# Fitting a Minibinder to Pyrroline-5-Carboxylate Reductase

The surface covered on this bacterial pyrroline-5-carboxylate reductase is a patch of two strands with neighboring loops and helices. It offers nonpolar side chains, backbone groups available for hydrogen bonding, and several charges. A 67-residue minibinder meets it with two helices.

Target sequence: MIGAGNMADALIKGLLGRHVLLPDAVWATNRSNRERLAALQARYSIRGTPTKPALLAASNVLILAVKPKDTLQLLAELEGTVRTDQLTISVIAGIPLAVLEAKLPGVPLIRAMPNTSAAVLASATALTAGLHATDEHVRTATRIFDAVGDTVLVPEEVLDVVTGLSGSGPAYVYRLIEAMIHGGTELGLTGDLARRLAVQTLIGAARMLAESREDPGELRRRVTSPGGTTMAALGVLEDRGFALAVRDAISRAAERAREMAREFGGRDGQDAKR

Starting binder: MRGLSPREKRRLLRELRRRLRRAYRRLMRFWRRLVNGEISQREFERQYFRFLRFRERYLARVRAIRA

A model of the two together, with the target as the first chain:
């Protein structure tokens, strides 16, 4: 694991919590924040090294989880040192395979877009395979991310959409819960009680959707009686443009991922197959 | 592969690249069918793995031509 941010933490917690890996089989490094690396080692009893060569020597699957801003420096450090018998998985938003492959030629690469809910074994992960990734490499990545959630294969062209939907999606949900808590406390609930009720409502709704496999609109209609409190409340959300705001938020996040790809010069790698 | 001129090798590599691009476009047509509800995610993933096997063969042929 290269990186010690929130995504790296969530993946390590999820993989260890499902017993996919033992702590002594997990290696981590972080260039920019040794305090975060030390915290991960203390929390999870994993191995840590300040040096990338030691990590590369010990690993057959490499996961890149640095922040997007640190990606070009990381790739420069890895150039010529990552072996072609090592599967490399990038979870870095907005960094296209073309950029990764230009810096790591011949390396089997997979882009994955999990989310931080991997820490509770509930990640929504999309995978796409780079030029040198084989059938077996994709199966290996699938086994890793299936252990911490749900995994699907998608074309690379839609990963920016996935970033906007499920990559950033937990933040939209947390913001919704913040608003529900605030609405409850303004109406006389304690903060603790409002939080408990709001979180349990989210859990229940999510389970209904996952288990029933029914259309969300149908489930919504079933709890919406004519002239009732739910209909009145949904009318306010409609009048305030709730659905459009959510759609626009997802679109903006997807476009930001694309902007980051342009900042890394993703067009330069398009002719590398000559 | 033995006996191919550099020009013949370049021509064959160009044809192989065209075939790979066509295979990828075929995969993307399956994606659009998935989006339109015509096939399942599992059906799309079967086509994805077929594409990966095709691409693996393509890469092996490229290596053989360049050797």
């Amino acid at each position: 694991m290269i990186g010690a941010g929130n995504m790296a933490d969530a993946l390590i917690k999820g993989l260890l919590g499902r017993h996919v890996l033992l702590p002594d089989a997990v290696w981590a490094t972080n260039r920019s924040n040794r305090e975060r690396l030390a915290a991960l080692q203390a929390r999870y009893s994993i191995r840590g090294t300040p040096t990338k060569p030691a990590l590369l020597a010990a690993s057959n699957v490499l996961i890149l989880a640095v922040k997007p801003k640190d990606t070009l420096q990381l790739l420069a450090e890895l150039e010529g040192t990552v072996r072609t018998d090592q599967l490399t998985i990038s979870v870095i938003a907005g960094i296209p395979l073309a950029v990764l492959e230009a810096k790591l030629p011949g390396v089997p690469l997979i882009r994955a877009m999990p989310n931080t809910s991997a820490a509770v074994l509930a990640s929504a992960t999309a995978l796409t395979a780079g030029l040198h990734a084989t059938d077996e490499h994709v199966r290996t990545a699938t086994r890793i991310f299936d252990a911490v959630g749900d995994t699907v294969l998608v074309p690379e062209e839609v990963l920016d959409v996935v970033t906007g939907l499920s990559g950033s999606g937990p933040a939209y949900v947390y913001r919704l819960i913040e608003a529900m808590i605030h609405g409850g406390t303004e109406l006389g609930l304690t903060g603790d009680l409002a939080r408990r009720l709001a979180v349990q409502t989210l859990i229940g709704a999510a389970r209904m959707l996952a288990e029933s496999r029914e259309d969300p609109g149908e489930l919504r209609r079933r709890v919406t009686s004519p002239g009732g409190t739910t209909m009145a409340a949904l009318g306010v959300l409609e009048d305030r443009g709730f659905a459009l705001a959510v759609r626009d938020a997802i679109s903006r996040a997807a476009e930001r991922a694309r902007e980051m790809a342009r900042e890394f010069g993703g067009r330069d790698g398009q002719d590398a197959k000559r | 592969m033995r006996g191919l001129s550099p020009r013949e090798k370049r021509r064959l590599l160009r044809e192989l690249r065209r075939r790979l691009r066509r295979a990828y476009r075929r995969l993307m047509r399956f994606w659009r069918r998935l989006v339109n509800g015509e096939i399942s995610q599992r059906e799309f993933e079967r086509q994805y793995f077929r594409f990966l096997r095709f691409r693996e063969r393509y890469l092996a042929r490229v290596r053989a031509i360049r050797a």

All structures and binding effects here are computed, and none has been tested experimentally. Residues numbered above 100 are the target's; the rest are the binder's unless stated otherwise.

## Y24K/Y48E

Y24, on the first helix, hydrogen-bonds to E157, while Y48, on the second, bonds to T128 and the A129 backbone. Which way does binding move with Y24K/Y48E?

Sharply downward, by prediction, so the starting binder remains the working design. The variant cannot be placed reliably, which leaves the cause open.

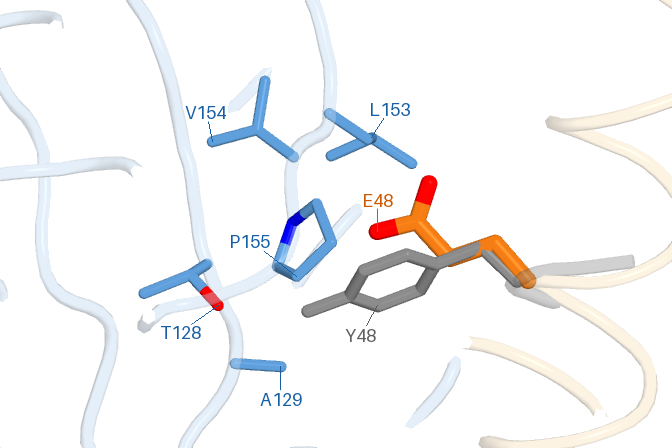
Y48E overlaid on the earlier pose near target T128, A129 and L153, with the old side chain gray, the new orange and target residues blue. Here and below, any dashes link polar atoms that lie close in one sampled model; only those that persist from model to model count as bonds in the text.

## F49N/L59V

On the second helix, F49 rests against D135, V138, R139 and L153, and L59 against L131 and H132. Would you keep F49N/L59V or drop it?

Keep it: predicted binding improves, and this becomes the working design. N49 retains only D135, and V59 meets L131. Elsewhere, R53 no longer sits close to R139, so reduced repulsion between positive charges may contribute.

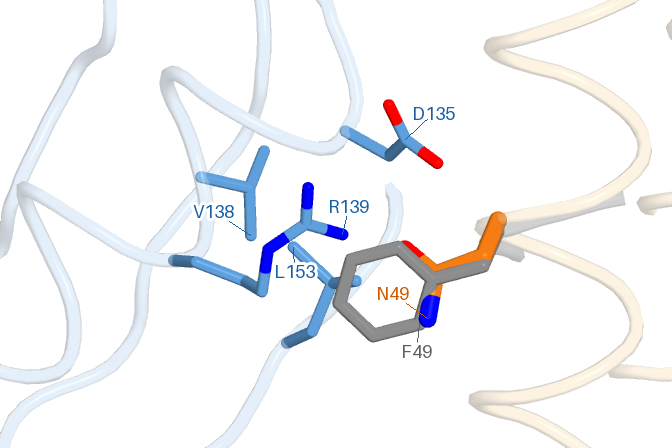
F49N beside target D135, V138, R139 and L153.

## W31M/Y48M/V59W

W31, on the first helix, covers the nonpolar V154, P155 and V158. Y48 spans both strands, and V59 touches L131. Would W31M/Y48M/V59W bind better or worse than the working design?

Far worse, the prediction says, and no dependable pose emerges. Losing two aromatic side chains is a plausible cause, though the bulky W59 could also interfere.

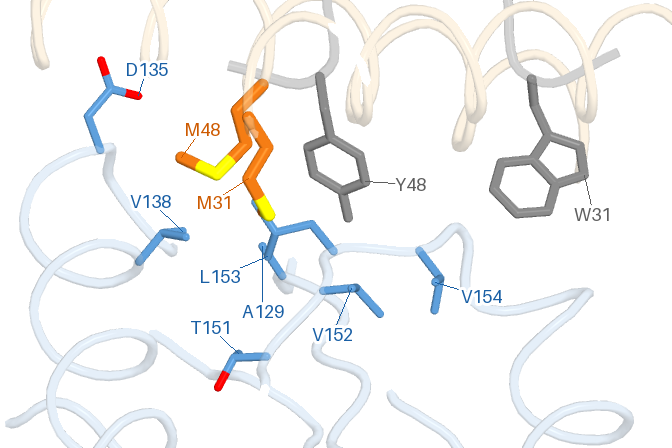
Y48M and W31M with target A129, V138, L153 and V154.

## Y48L/Y58A

Y48 hydrogen-bonds to one strand and leans on L153 and V154 of the other, whereas Y58 only grazes L131. Is Y48L/Y58A an improvement?

No, it is a large predicted step backward, with the binder's placement uncertain. Leucine cannot make tyrosine's side-chain hydrogen bonds, which may be part of the cost.

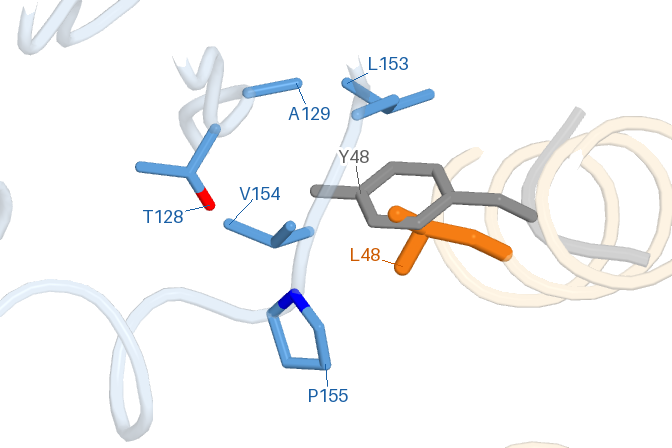
Y48L among target T128, A129, L153, V154 and P155.

## N49Y/R55Q/E56D

N49 touches D135, R55 bonds to the A129 and G130 backbone, and E56 lies against T134, near the likewise negative D135. With N49Y/R55Q/E56D, would the binder hold on more firmly?

Yes, it is predicted to, and all three substitutions carry forward. Y49 regains V138, R139 and L153, Q55 bonds to the G130 and L131 backbone, and D56 scarcely reaches T134. Broader packing may help offset the loss of R53's salt bridge to D135 and its renewed closeness to R139.

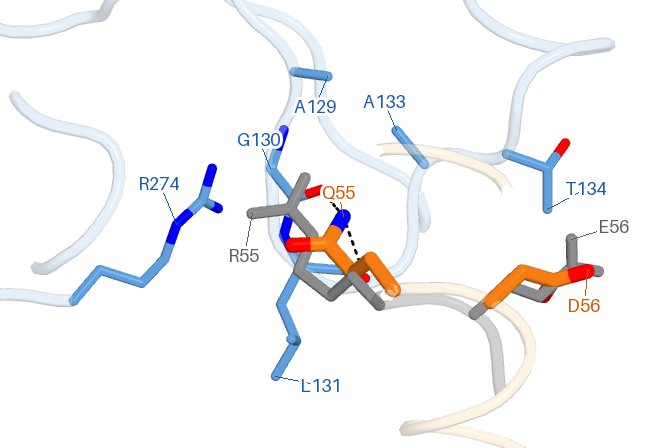
R55Q and E56D beside target A129, G130, L131 and T134.

## R32Q/E43Q/R63K

R32 and E43 make no lasting target contact, and R63 just brushes G106 and H132. In which direction does R32Q/E43Q/R63K shift binding?

In neither: predicted binding is about the same, and the working design stays. None of the new side chains engages the target steadily, which probably explains the tolerance.

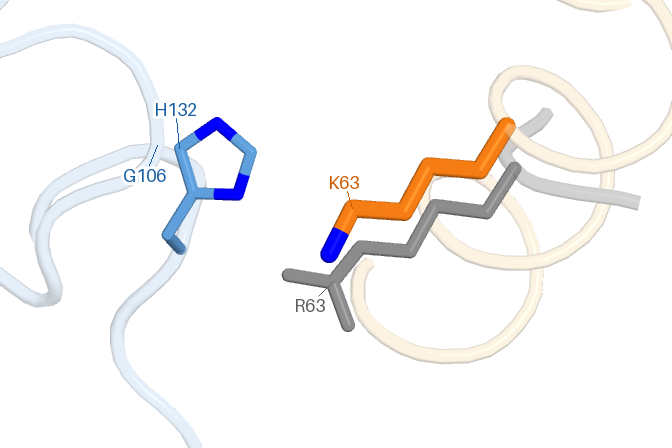
R63K with target G106 and H132.

## F30D/V59A

F30 has no steady partner on the target, while V59 now sits against L131 and H132. Is F30D/V59A one to keep or to drop?

Drop it; predicted binding suffers badly. A59 only skims H132, and Q41 and E45 lose their bonds to the L153 backbone, although Y48 gains one to the V154 backbone. Alanine may be too small to cover the loop, or D30 may unsettle the binder's own helices.

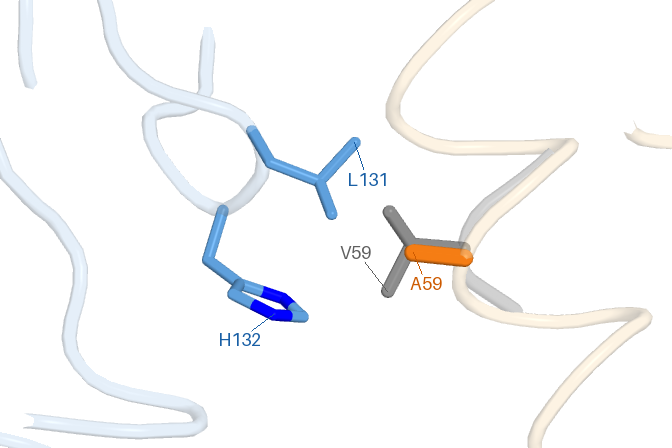
V59A beside target L131 and H132.

## L34A/D56S

L34, on the first helix, lacks a steady target contact, and D56 only grazes T134. Does L34A/D56S bind better or worse?

Better, by prediction, making it the working design. A34 stays out of contact, and S56 lightly touches A133 and T134. M28 now reaches E157, and the R53 salt bridge to D135 returns. Removing a negative charge near D135 may help, though this trial cannot separate the two substitutions.

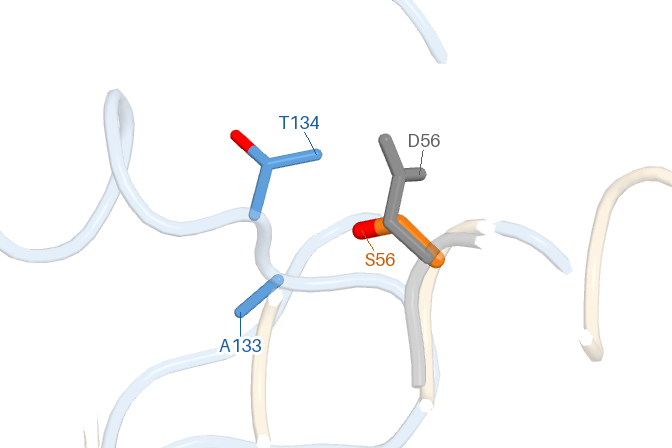
D56S beside target A133 and T134.

## Q41V/L52N

On the second helix, Q41 hydrogen-bonds to the L153 backbone, and L52 nestles against D135 and V138. Does Q41V/L52N improve on the working design?

No, the prediction is a major setback. V41 loses contact, while N52 bonds to D135 and the A133 backbone. E45 and Q55 each lose a backbone bond too, so the new polar contacts apparently do not repay the losses.

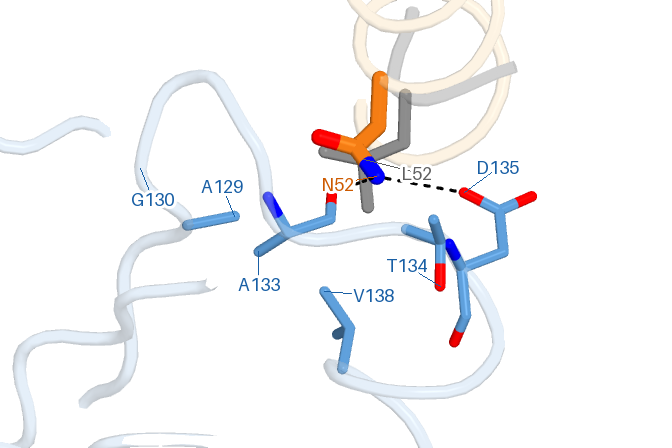
L52N among target A133, D135 and V138.

## W31M/Q55I

W31 covers V154, P155 and V158, and Q55 bonds to the loop backbone at G130 and L131. Would W31M/Q55I give a firmer hold?

No, a much weaker one is predicted, without a trustworthy pose. Methionine lacks tryptophan's broad face and isoleucine lacks glutamine's amide, so either could be responsible.

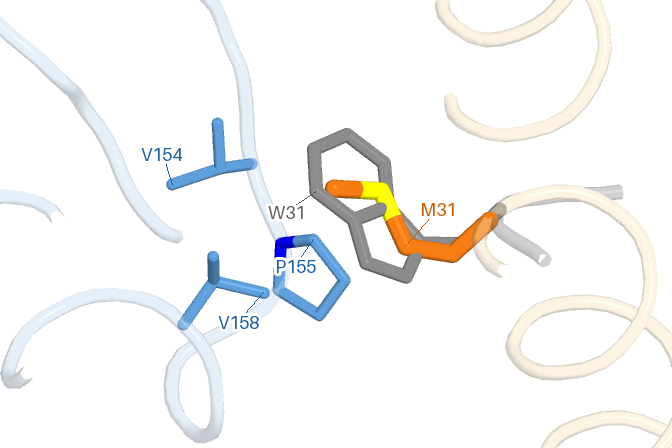
W31M with target V154, P155 and V158.

## Y48Q/Y49I

Y48 bridges the strands, while Y49 spreads over D135, V138, R139 and L153. Where does Y48Q/Y49I take binding?

Steeply downward, in the model. Q48 keeps only L153, I49 keeps only D135, and E45 lets go of L153. The smaller side chains seem to leave the center of the patch poorly covered.

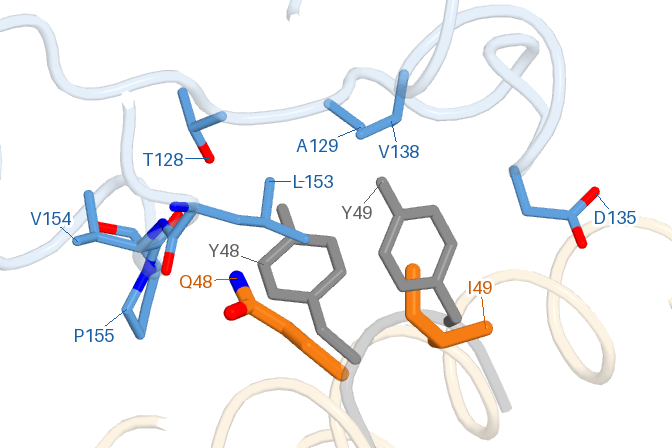
Y48Q and Y49I near target T128, A129, D135, V138 and L153.

## Y24E/L52N/R53H

Y24 bonds to E157, L52 rests on D135 and V138, and R53 pairs with D135. Should Y24E/L52N/R53H be kept or dropped?

Dropped, since computed binding falls greatly. E24 loses contact, N52 trades its packing for a bond to the A133 backbone, and H53 hardly reaches D135. Lost packing, the missing salt bridge and an acid facing E157 are all possible causes.

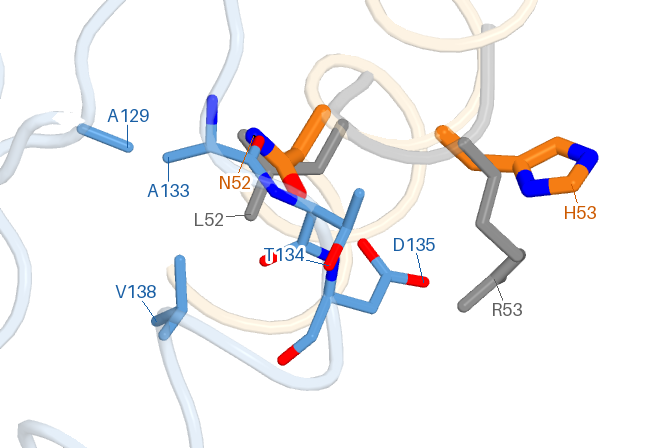
L52N and R53H near target A133, D135 and V138.

## L20H/Y24R

On the first helix, L20 brushes L131, and Y24 both leans on and bonds to E157. Would L20H/Y24R bind better or worse?

Neither; the prediction is about level, so the working design is unchanged. H20 still brushes L131, but R24 makes no steady contact, despite a charge opposite to that of E157. This suggests that Y24's contact is dispensable.

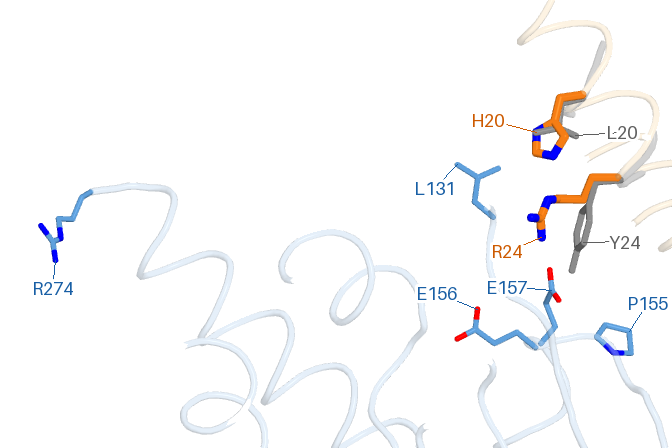
Y24R and L20H with target L131, P155, E156 and E157.

## L52Y/S56M

L52 sits against D135 and V138, and S56 skims A133 and T134. Is L52Y/S56M a step forward?

No, it is predicted to be a long step back. Y52 adds A129 to its partners and M56 settles against T134, while M28 loses E157. These contacts do not readily explain so large a decline.

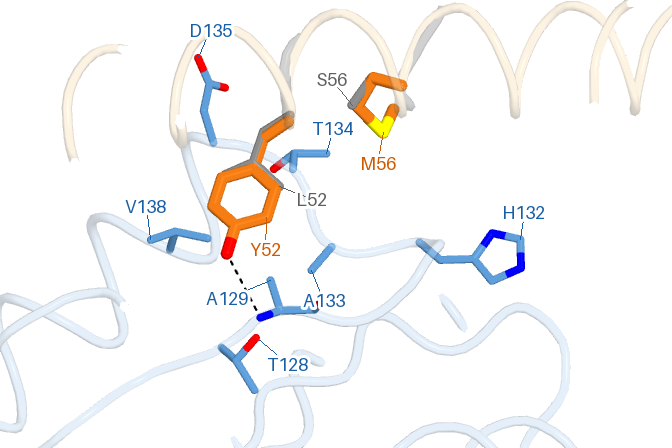
L52Y and S56M among target A129, T134, D135 and V138.

## E45W/Y48W

E45 lies against L153 and bonds to its backbone, while Y48 bonds to T128 and A129. With E45W/Y48W, would the grip be firmer?

No, the modeled grip is far looser. W45 keeps the backbone bond and adds V152. W48 touches T128, L153, V154 and P155 but makes neither of tyrosine's bonds, and Q41 loses its own to L153. Added bulk seems a poor exchange for those hydrogen bonds.

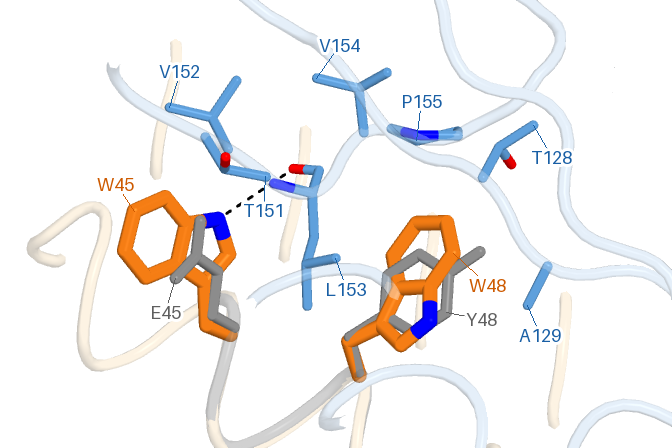
Y48W and E45W near target T128, A129 and V152 through P155.

## M28Y/Q41I

M28 lies over P155 and E157, and Q41 bonds to the L153 backbone. What direction does binding take with M28Y/Q41I?

Strongly downward, by prediction. Neither new residue makes steady contact, the binder shifts, and E45 and R53 lose their bonds. The missing amide at 41 or the larger ring at 28 may disfavor the earlier placement.

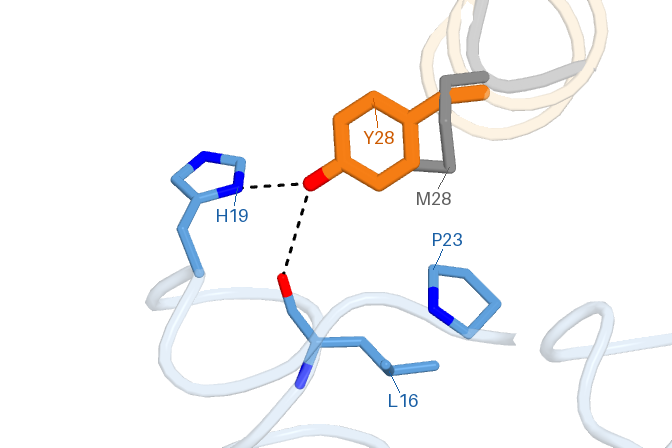
M28Y, with the old binder overlaid on the new pose, near target residues L16, H19 and P23.

## What this target wants from a binder

The best design overall comes from the L34A/D56S trial. Relative to the start it carries L34A/F49Y/R55Q/E56S/L59V, with far better predicted binding and a confidently modeled interface.

Final binder: MRGLSPREKRRLLRELRRRLRRAYRRLMRFWRRAVNGEISQREFERQYYRFLRFQSRYVARVRAIRA

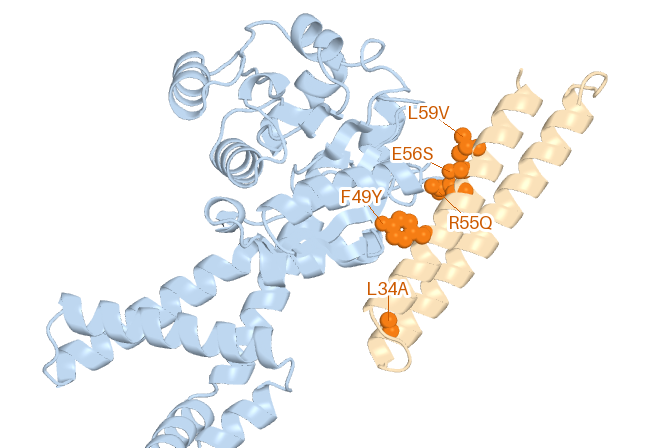
The final complex, with the target pale blue, the binder pale orange and side chains that differ from the start as orange spheres.

Every trial combines substitutions, so preferences at single positions are inferences. The most consistent is for tyrosine at binder position 48, packing across both strands and bonding to T128 and A129. Every variant replacing it fares far worse in prediction.

Around it, the predictions favor tryptophan at 31 over V154, P155 and V158, with M28 and F44 on P155, and leucine at 52 against V138. They also favor side chains that bond to the target's backbone: Q41 and E45 at L153, and Q55 at G130 and L131. Tyrosine at 49 supplies broad packing, although asparagine is tolerated, and valine at 59 covers L131. A small, neutral residue appears to suit 56, near the salt bridge from R53 to D135.

Positions 20, 24, 32, 43 and 63 show some latitude. The predictions discourage combinations that remove the rings at 31 or 48, put a branched nonpolar residue at 41, or replace L52 with asparagine or tyrosine, even when new contacts appear.